User: I want to learn what makes a nanobody better against small ubiquitin-related modifier (SUMO) from Euechinoidea, the sea urchins and their kin. Residues are numbered sequentially along each chain as shown.
Target, SUMO: MTTEHKEVKPSNEHVQLKVTGDDGSTISFKIRRRTKLAKLMDAYREKQGLRGQLRFRYDGQPVNEDDTPESLEMEDEDQLEAYQEQTGGRG
Starting nanobody: QVQLQESGGGLVQAGGSLRLSCATSTHTFSLYSLAWFRQAPGKEREFVAVLFVDVGFTDYANSVKNRFTISRDNAKNTVYLQMNSLKPEDTAVYYCAARSESGYGALDESYYNWGQGTQVTVSS

Computed backbone of the complex, before any changes:
């Protein structure tokens, strides 16, 4: 019988995450595992100078404002993808 | 409401270095962002550097990139601006600023609490 081993990490431990934009650029963040990802997403928006809506995905799933690295079980060097909101949806 | 007090300004020759300090009235780890701005006579206040505390991310104005470094010392409730390779164009009053809550525009001056400023003069 094979047992899954999941490393347990303290909620206050930091994790290094990378955010890749649609232009291929990558920005690194160091965030506590219990910190809301809204803080990371807001900082990314400010760095990019974007006031438009950005959406973020992790492993193909949307990242919500109240998600944390802990709740999404993120590990060091994990990557998020940032996309601009589609602008052609209303004609 | 966080209170901020800058220190370490002064007169320095071009090419020199100076480290500014900013004492905060609260723990720096409880703040969302810590920033330095500067204002030269007759000009609008401009962004210099920002540190997003909880996400460990820093950013700089293009004019100071690779010459200035923002940092903090949580044990001392202090924010620093290390300024290297100073130029006469860096002459300004430097303001420390801090914001407690995340949200709109981390560089929007209306959301910051401000220090009183410290004069930096770079002679040619």
């Amino acid at each position: 019988m094979t047992t899954e081993h999941k490393e347990v990490k303290p909620s206050n431990e930091h994790v290094q995450l990378k955010v890749t934009g649609d232009d291929g650029s990558t920005i690194s963040f160091k965030i506590r595992r219990r910190t809301k990802l809204a803080k990371l997403m807001d900082a990314y928006r400010e760095k990019q100078g974007l006031r438009g809506q950005l959406r973020f995905r992790y492993d193909g799933q949307p990242v919500n404002e109240d998600d944390t690295p802990e709740s999404l079980e993120m590990e060091d060097e994990d990557q998020l993808e940032a996309y601009q909101e589609q602008t052609g949806g209303r004609g | 409401q966080v209170q901020l007090q800058e220190s370490g300004g002064g007169l320095v020759q071009a090419g020199g270095s100076l480290r500014l300090s900013c004492a905060t009235s609260t723990h720096t780890f409880s703040l969302y962002s810590l920033a330095w701005f500067r204002q030269a006579p007759g000009k609008e206040r401009e962004f210099v550097a920002v540190l997003f505390v909880d996400v460990g991310f820093t950013d700089y104005a293009n004019s100071v990139k690779n010459r200035f470094t923002i940092s903090r010392d949580n044990a001392k409730n202090t924010v620093y601006l290390q300024m290297n390779s100073l130029k006469p164009e860096d002459t300004a009053v430097y303001y420390c600023a801090a914001r407690s809550e995340s949200g709109y525009g981390a560089l929007d001056e209306s959301y910051y609490n401000w220090g009183q400023g410290t004069q930096v003069t770079v002679s040619s």
How does the starting design sit on the target?

Advisor: It has no settled position. The modelling doesn't place it on SUMO with confidence, so no contact can be trusted yet. Keep in mind that every structure and every verdict on binding here is computed, not measured at the bench. Each variant is compared with the working design, meaning the best one so far.

User: Start with CDR3, the third binding loop. What does the swap Gly105Ser do?

Advisor: With no reliable placement, nothing can be said about what Gly105 touches. The variant ranks lower, so Gly105 stays. Ser105 has no dependable contacts either, and the structures don't explain the drop.

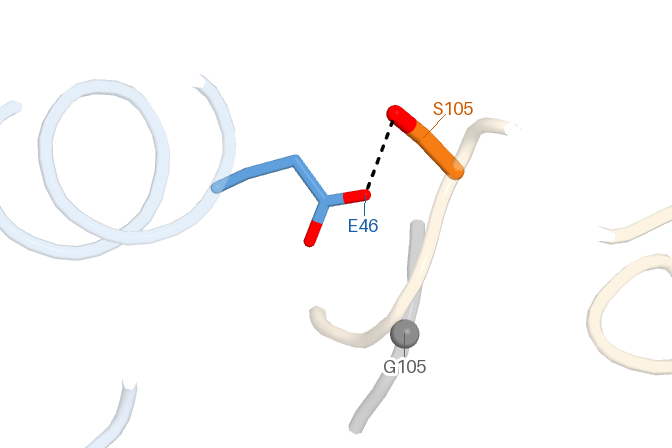
Gly105Ser, with the old residue in gray, the new one in orange and the target's Glu46 in blue; the old binder is laid onto the variant's pose. Dashes in these pictures mark polar contacts in a single prediction; the description keeps to bonds found in a majority of the models.

User: Now CDR2, the second loop. What about Gly56Asn, on the starting design?

Advisor: Gly56 has no trustworthy contacts to lose, and no side chain to reach out with. This variant ranks higher and becomes the working design. The model now places the binder with confidence: the Asn56 side chain hydrogen-bonds to the backbone of the target's Lys30 and lies against that residue. A likely reason is that asparagine brings a polar group that glycine lacks.

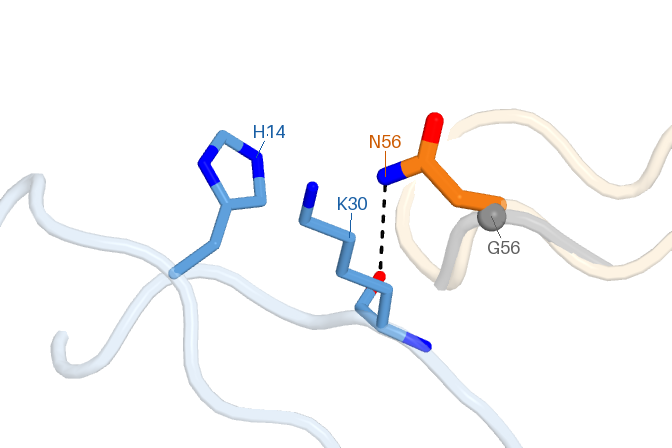
Gly56Asn beside His14 and Lys30 of the target.

User: With Asn56 in place, consider two swaps together: Phe57Thr in CDR2 and Tyr104Pro in CDR3.

Advisor: In the working design, Phe57 rests on the target's Ile27, Phe29 and Lys47, while Tyr104 lies against its Arg51. Predicted binding is far weaker with both changed, and the working design stands. Neither new residue has a reliable contact. Two aromatic rings disappear at once, which may be the trouble, but the pair can't show which loss matters more.

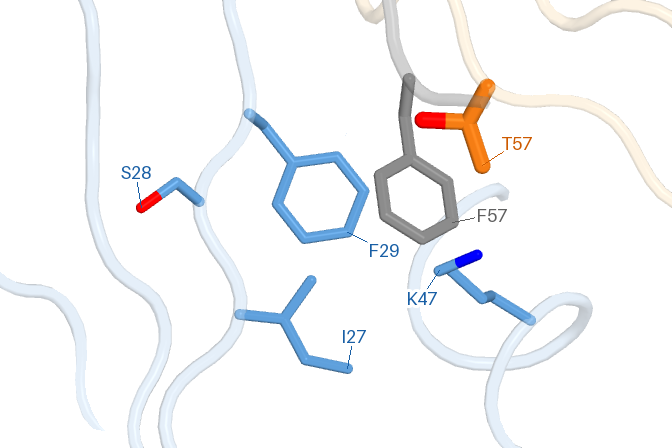
Phe57Thr, one of the two swaps, near Ile27, Ser28, Phe29 and Lys47 of the target.

User: Phe52 is also in CDR2. What if it becomes arginine, Phe52Arg?

Advisor: Phe52 covers the target's Ala43 and Glu46, and arginine could in principle attract that glutamate. Even so, the variant scores far below the working design, which keeps Phe52. The confident placement is lost. Presumably a flexible, charged chain is a poor stand-in for a flat, nonpolar ring here.

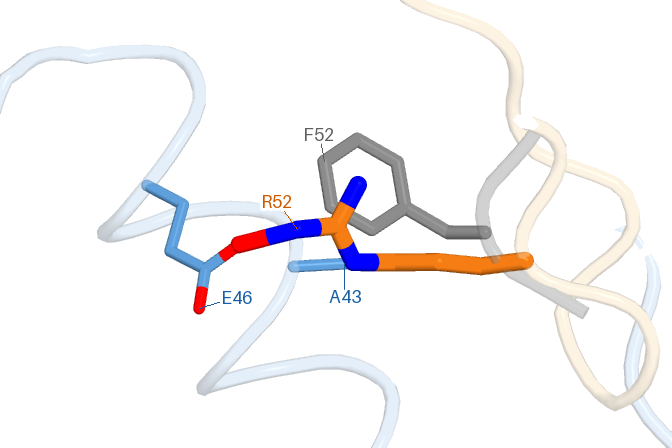
Phe52Arg facing Ala43 and Glu46 of the target.

User: In CDR3, what happens with Ser102Pro?

Advisor: Ser102 hydrogen-bonds to the target's Asp42 and sits close against it. The proline variant is expected to be a much weaker binder, so serine remains. No dependable pose survives. Proline stiffens the backbone, which may keep the loop from taking the shape it needs.

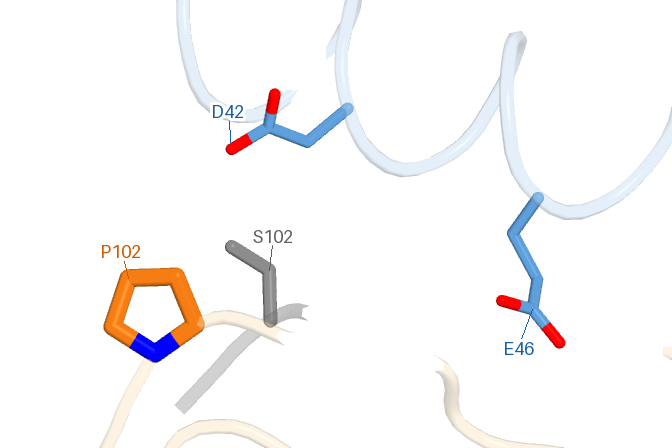
Ser102Pro near Asp42 and Glu46 of the target.

User: Next, a pair: Tyr32Leu in CDR1, the first loop, and Asp54Arg in CDR2.

Advisor: Tyr32 hydrogen-bonds to the target's Glu46 and packs against it. Asp54 forms a salt bridge with the target's Lys39. Changing both is expected to reduce affinity greatly, and neither swap is kept. The model no longer finds a reliable placement. Arginine would bring positive charge towards a positive lysine, a plausible problem, though the pair doesn't separate its effect from leucine's.

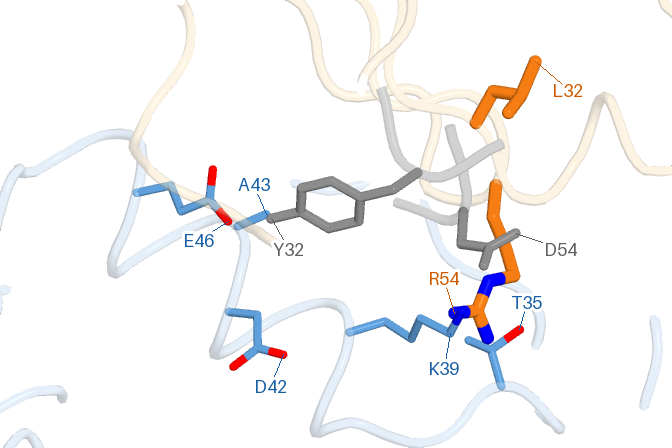
Tyr32Leu and Asp54Arg, laid onto the earlier design's pose, with Thr35, Lys39, Asp42, Ala43 and Glu46 of the target.

User: Back to CDR3, with Tyr104Trp alone. One aromatic for another?

Advisor: Yes, and Tyr104 touches only the target's Arg51. The variant ranks level with the working design, so tyrosine is retained. Trp104 still meets Arg51 and also reaches Arg45. Both side chains offer a broad ring, which may be why they are predicted to perform alike; the extra contact brings no visible gain.

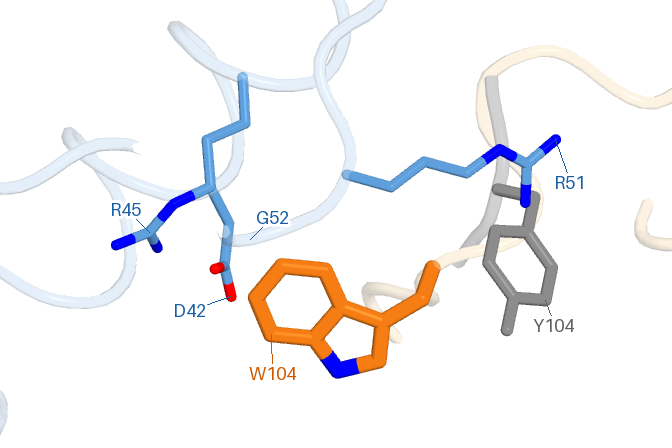
Tyr104Trp near Asp42, Arg45, Arg51 and Gly52 of the target.

User: Phe57 again, this time as Phe57Ile. Isoleucine is nonpolar too.

Advisor: The ring of Phe57 lies over the target's Ile27, Phe29 and Lys47. With isoleucine, predicted binding is far weaker, and Phe57 stays. The trusted contacts are gone. Being nonpolar doesn't seem to be enough; the likely shortfall is the missing flat ring.

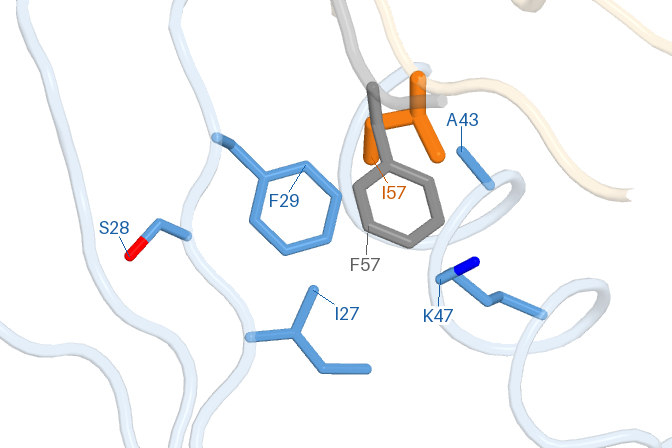
Phe57Ile near Ile27, Ser28, Phe29, Ala43 and Lys47 of the target.

User: And Ser100Leu, in CDR3?

Advisor: Ser100 has no lasting contact with the target. Nevertheless, the leucine variant ranks far lower and isn't adopted. It has no confident pose, and since Ser100 wasn't touching SUMO, the contacts leave the size of the fall unexplained.

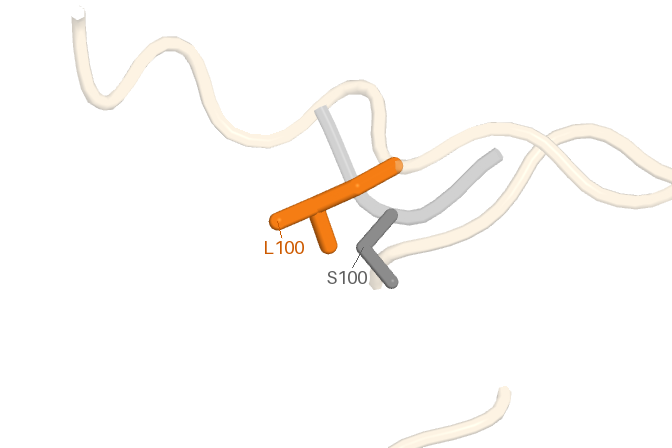
Ser100Leu, laid onto the earlier design's pose, with no target residue close enough to be drawn.

User: What about Phe57Tyr together with Ser102Pro?

Advisor: Phe57 is the ring on Ile27, Phe29 and Lys47 of the target, and Ser102 is the partner of its Asp42. The double variant is expected to be a far weaker binder, so both original residues remain. No reliable contacts are left. Proline fared just as badly alone, so it may account for the result, which leaves tyrosine at 57 unjudged.

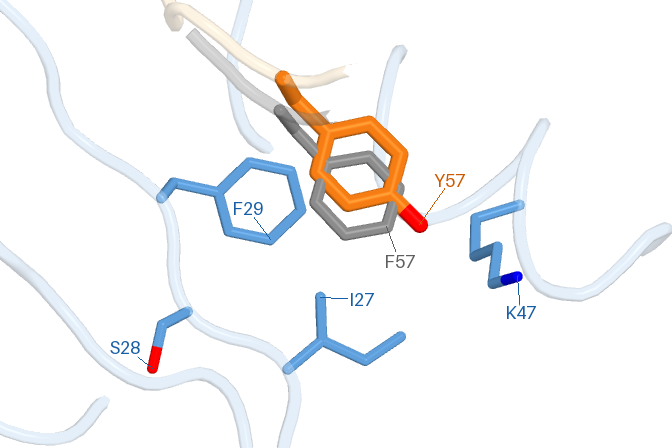
Phe57Tyr, one of the two swaps, near Ile27, Ser28, Phe29 and Lys47 of the target.

User: Phe52Tyr, then. That adds only a hydroxyl.

Advisor: Phe52 packs against Ala43 and Glu46 of the target, and tyrosine would keep the ring. Yet this variant scores far below the working design, which is unchanged. The placement becomes unreliable. The hydroxyl may sit badly in this spot, but the contacts don't really explain so large a drop.

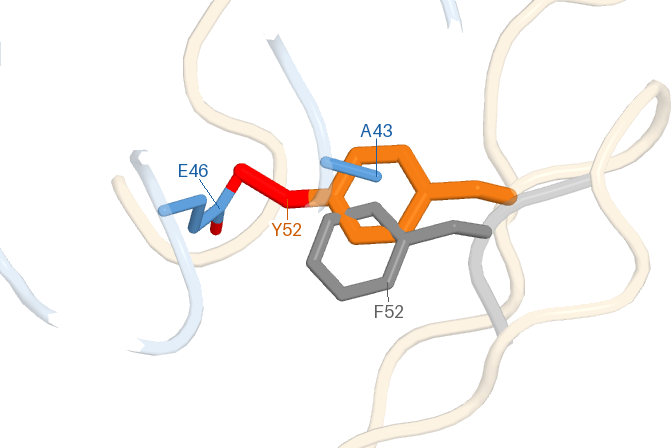
Phe52Tyr beside Ala43 and Glu46 of the target.

User: Val55 is in the middle of CDR2. What does Val55Leu do?

Advisor: Val55 nestles among the target's Phe29, Ile31, Lys39 and Leu40, and its backbone hydrogen-bonds with the backbone of Lys30. Leucine is expected to reduce affinity sharply, so valine is kept. The confident pose disappears. Both residues are nonpolar, so the likely issue is size: leucine may be too long for the space.

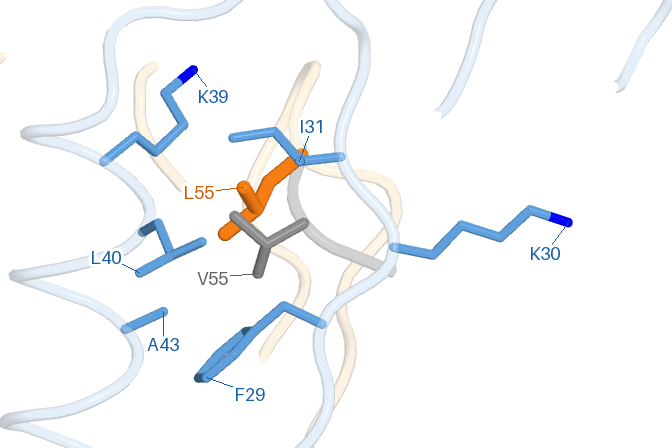
Val55Leu among Phe29, Lys30, Ile31, Lys39, Leu40 and Ala43 of the target.

User: Another version of position 57: Phe57Met?

Advisor: The contacts at stake are again Ile27, Phe29 and Lys47 of the target. The methionine variant ranks lower, though not as drastically as the isoleucine one, and Phe57 holds its place. Met57 has no dependable contacts. Like isoleucine, it is nonpolar but has no ring, which fits the same inference.

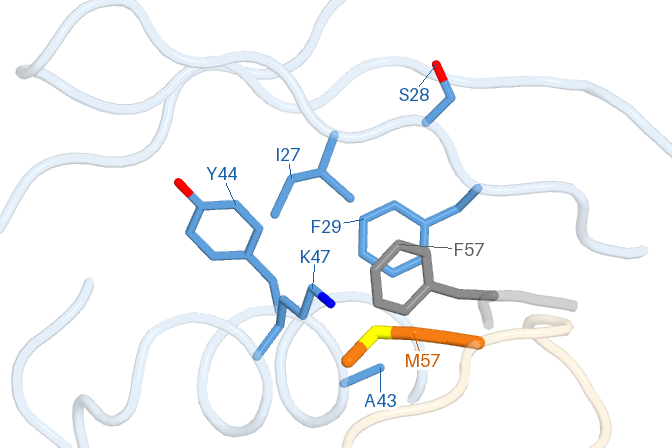
Phe57Met near Ile27, Ser28, Phe29, Ala43, Tyr44 and Lys47 of the target.

User: Now Tyr32Leu in CDR1 with Gly103Leu in CDR3.

Advisor: Tyr32 hydrogen-bonds to the target's Glu46 and packs on it; Gly103 reaches the same glutamate with a hydrogen bond from its backbone. Predicted binding is weaker with both leucines, and neither is carried forward. The binder shifts on the target. Leu32 now lies against Asp42, Leu103 finds no steady partner, and the hydrogen bond from Ser102 to Asp42 is lost. Leucine can't replace tyrosine's ring, but the shared result can't be assigned to either swap.

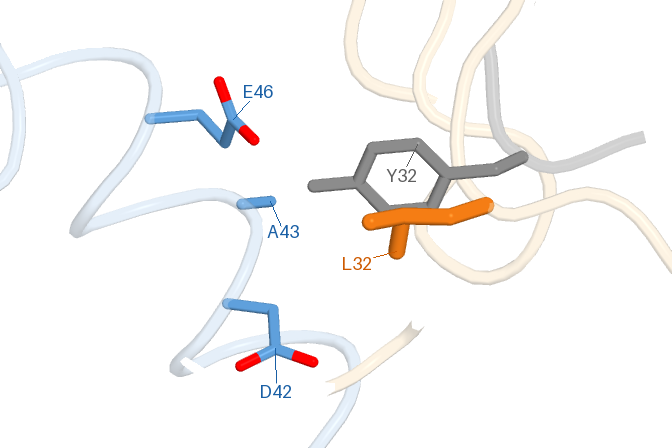
Tyr32Leu, one of the two swaps, near Asp42, Ala43 and Glu46 of the target.

User: What about Tyr32Phe by itself?

Advisor: It removes the hydroxyl, and with it the means to hydrogen-bond to the target's Glu46. The variant ranks higher, and Phe32 joins Asn56 in the working design. Phe32 packs on both Asp42 and Glu46. The ring seems to matter more here than the hydrogen bond.

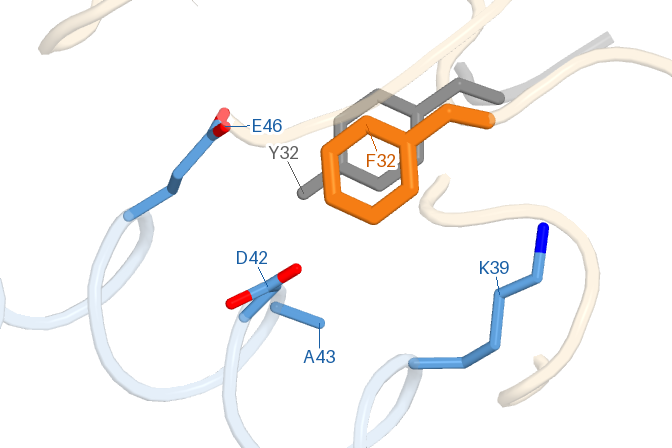
Tyr32Phe near Lys39, Asp42, Ala43 and Glu46 of the target.

User: On that updated design, try Phe52Trp.

Advisor: Phe52 still covers the target's Ala43 and Glu46. With tryptophan, the variant is expected to be a stronger binder, and Trp52 is carried forward. It keeps those contacts, adds Lys47 and hydrogen-bonds to Glu46, while Phe32 now also touches Ala43. Tryptophan's larger ring system probably helps by covering more surface. Tyrosine can hydrogen-bond too and fell far short, so that ability alone is not a sufficient explanation.

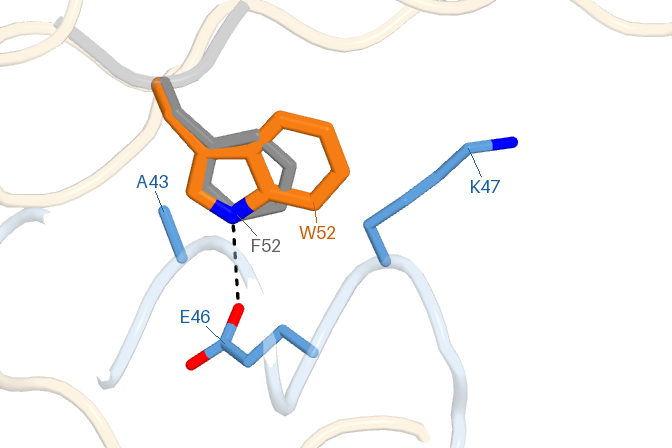
Phe52Trp against Ala43, Glu46 and Lys47 of the target.

User: Asp59 sits at the far end of CDR2. What does Asp59Gly do?

Advisor: Asp59 forms a salt bridge with the target's Lys47. Without it, the variant ranks far lower, so the aspartate stays. No confident placement remains. Glycine has no charge to offer the lysine, which is the probable cost.

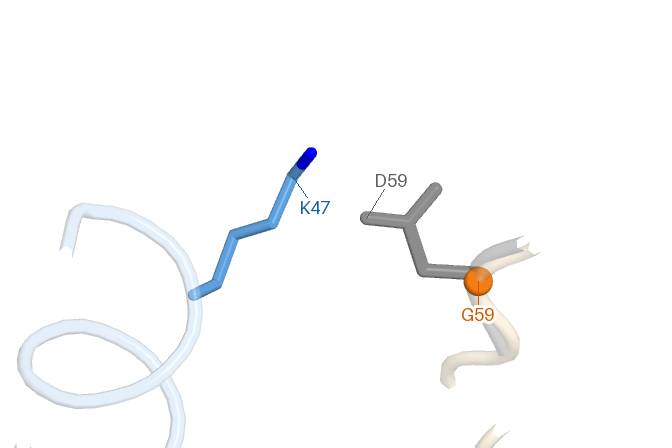
Asp59Gly, laid onto the earlier design's pose, near Lys47 of the target.

User: Then a pair: Phe57Tyr with Gly105Ser.

Advisor: Phe57 rests on Ile27, Phe29 and Lys47 of the target, while Gly105 has no steady contact. Together the swaps are expected to enhance affinity, and both enter the working design. Tyr57 keeps all three of the old contacts, and Ser105 only grazes Glu46 and Gly49. Tyrosine preserves the ring, which may be why it is tolerated. Which swap brings the gain is unknown; serine at 105 ranked lower alone, but that was on the starting design, which had no reliable pose.

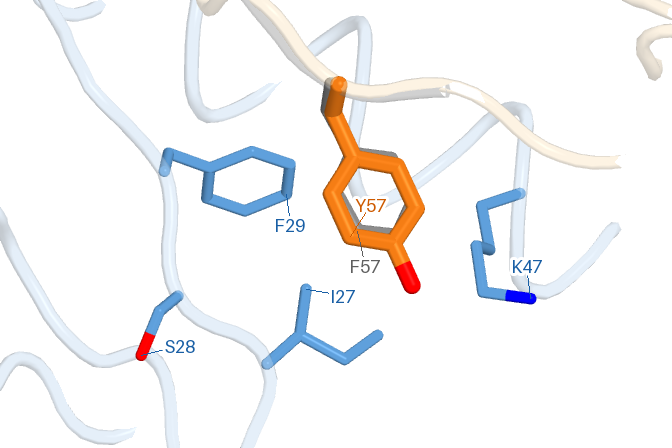
Phe57Tyr, one of the two swaps, near Ile27, Ser28, Phe29 and Lys47 of the target.

User: And Asp54Arg on its own?

Advisor: Asp54 packs on the target's Thr35 and Lys39 and holds Lys39 in a salt bridge. Predicted binding is far weaker with arginine, and Asp54 remains. The pose is no longer trustworthy. The reversed charge is the likely reason, since arginine should repel the lysine that aspartate attracts.

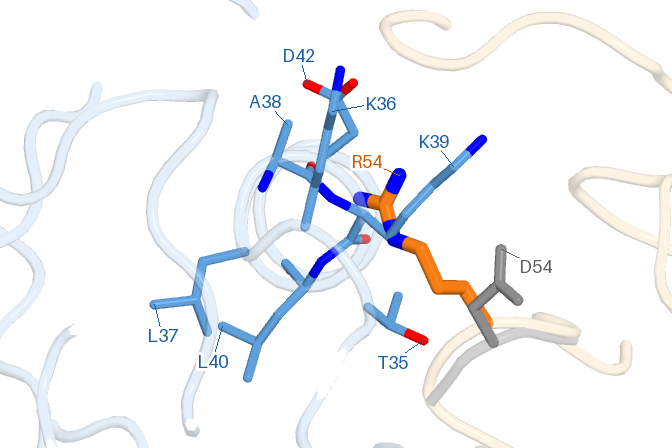
Asp54Arg, laid onto the earlier design's pose, with Thr35, Lys39 and neighboring residues of the target.

User: Which design comes out on top, and how does it differ from the start?

Advisor: The best is the variant that gained Tyr57 and Ser105. It also carries Asn56, Phe32 and Trp52, ranks far above the starting design, and has a confident predicted interface.
Best design: QVQLQESGGGLVQAGGSLRLSCATSTHTFSLFSLAWFRQAPGKEREFVAVLWVDVNYTDYANSVKNRFTISRDNAKNTVYLQMNSLKPEDTAVYYCAARSESGYSALDESYYNWGQGTQVTVSS

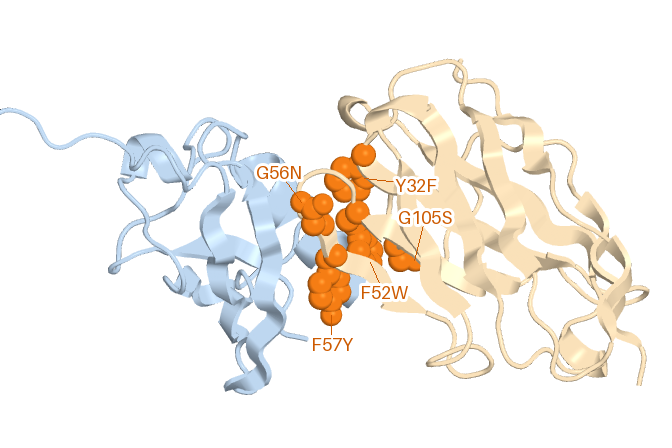
The whole complex of the best design, with SUMO in pale blue, the nanobody in pale orange and the changed side chains as orange spheres.

User: So what does this target want from a binder?

Advisor: The predictions favor a CDR2 that lies along the target's strand at Ile27 to Ile31 and its helix at Lys39 to Lys47, with CDR1 and CDR3 adding contacts on the helix.

Position 57 favors an aromatic ring over Ile27, Phe29 and Lys47. Isoleucine and methionine both rank lower; tyrosine does well, though only seen to do so alongside Ser105. Position 52 favors a large ring system: tryptophan ranks above phenylalanine, while tyrosine and arginine fall far behind. At 32, phenylalanine ranks above tyrosine, and leucine appears only in pairs that lose ground.

Position 55 favors compact valine over leucine, and position 56 favors asparagine, which can hydrogen-bond to the backbone of Lys30. Charge matters too. Aspartates at 54 and 59 pair with Lys39 and Lys47, so avoid placing positive charge at 54 or dropping the negative charge at 59. Arg99 forms a salt bridge with Glu46 in the best design, but no swap tests it.

In CDR3, keep Ser102 and avoid proline there. Keep Ser100 as well, even though the contacts don't say why leucine fails. Gly103 is worth keeping for its backbone hydrogen bond to Glu46, with some doubt, because it was changed only alongside Tyr32. Position 104 accepts tyrosine or tryptophan equally, and the value of serine at 105 remains open.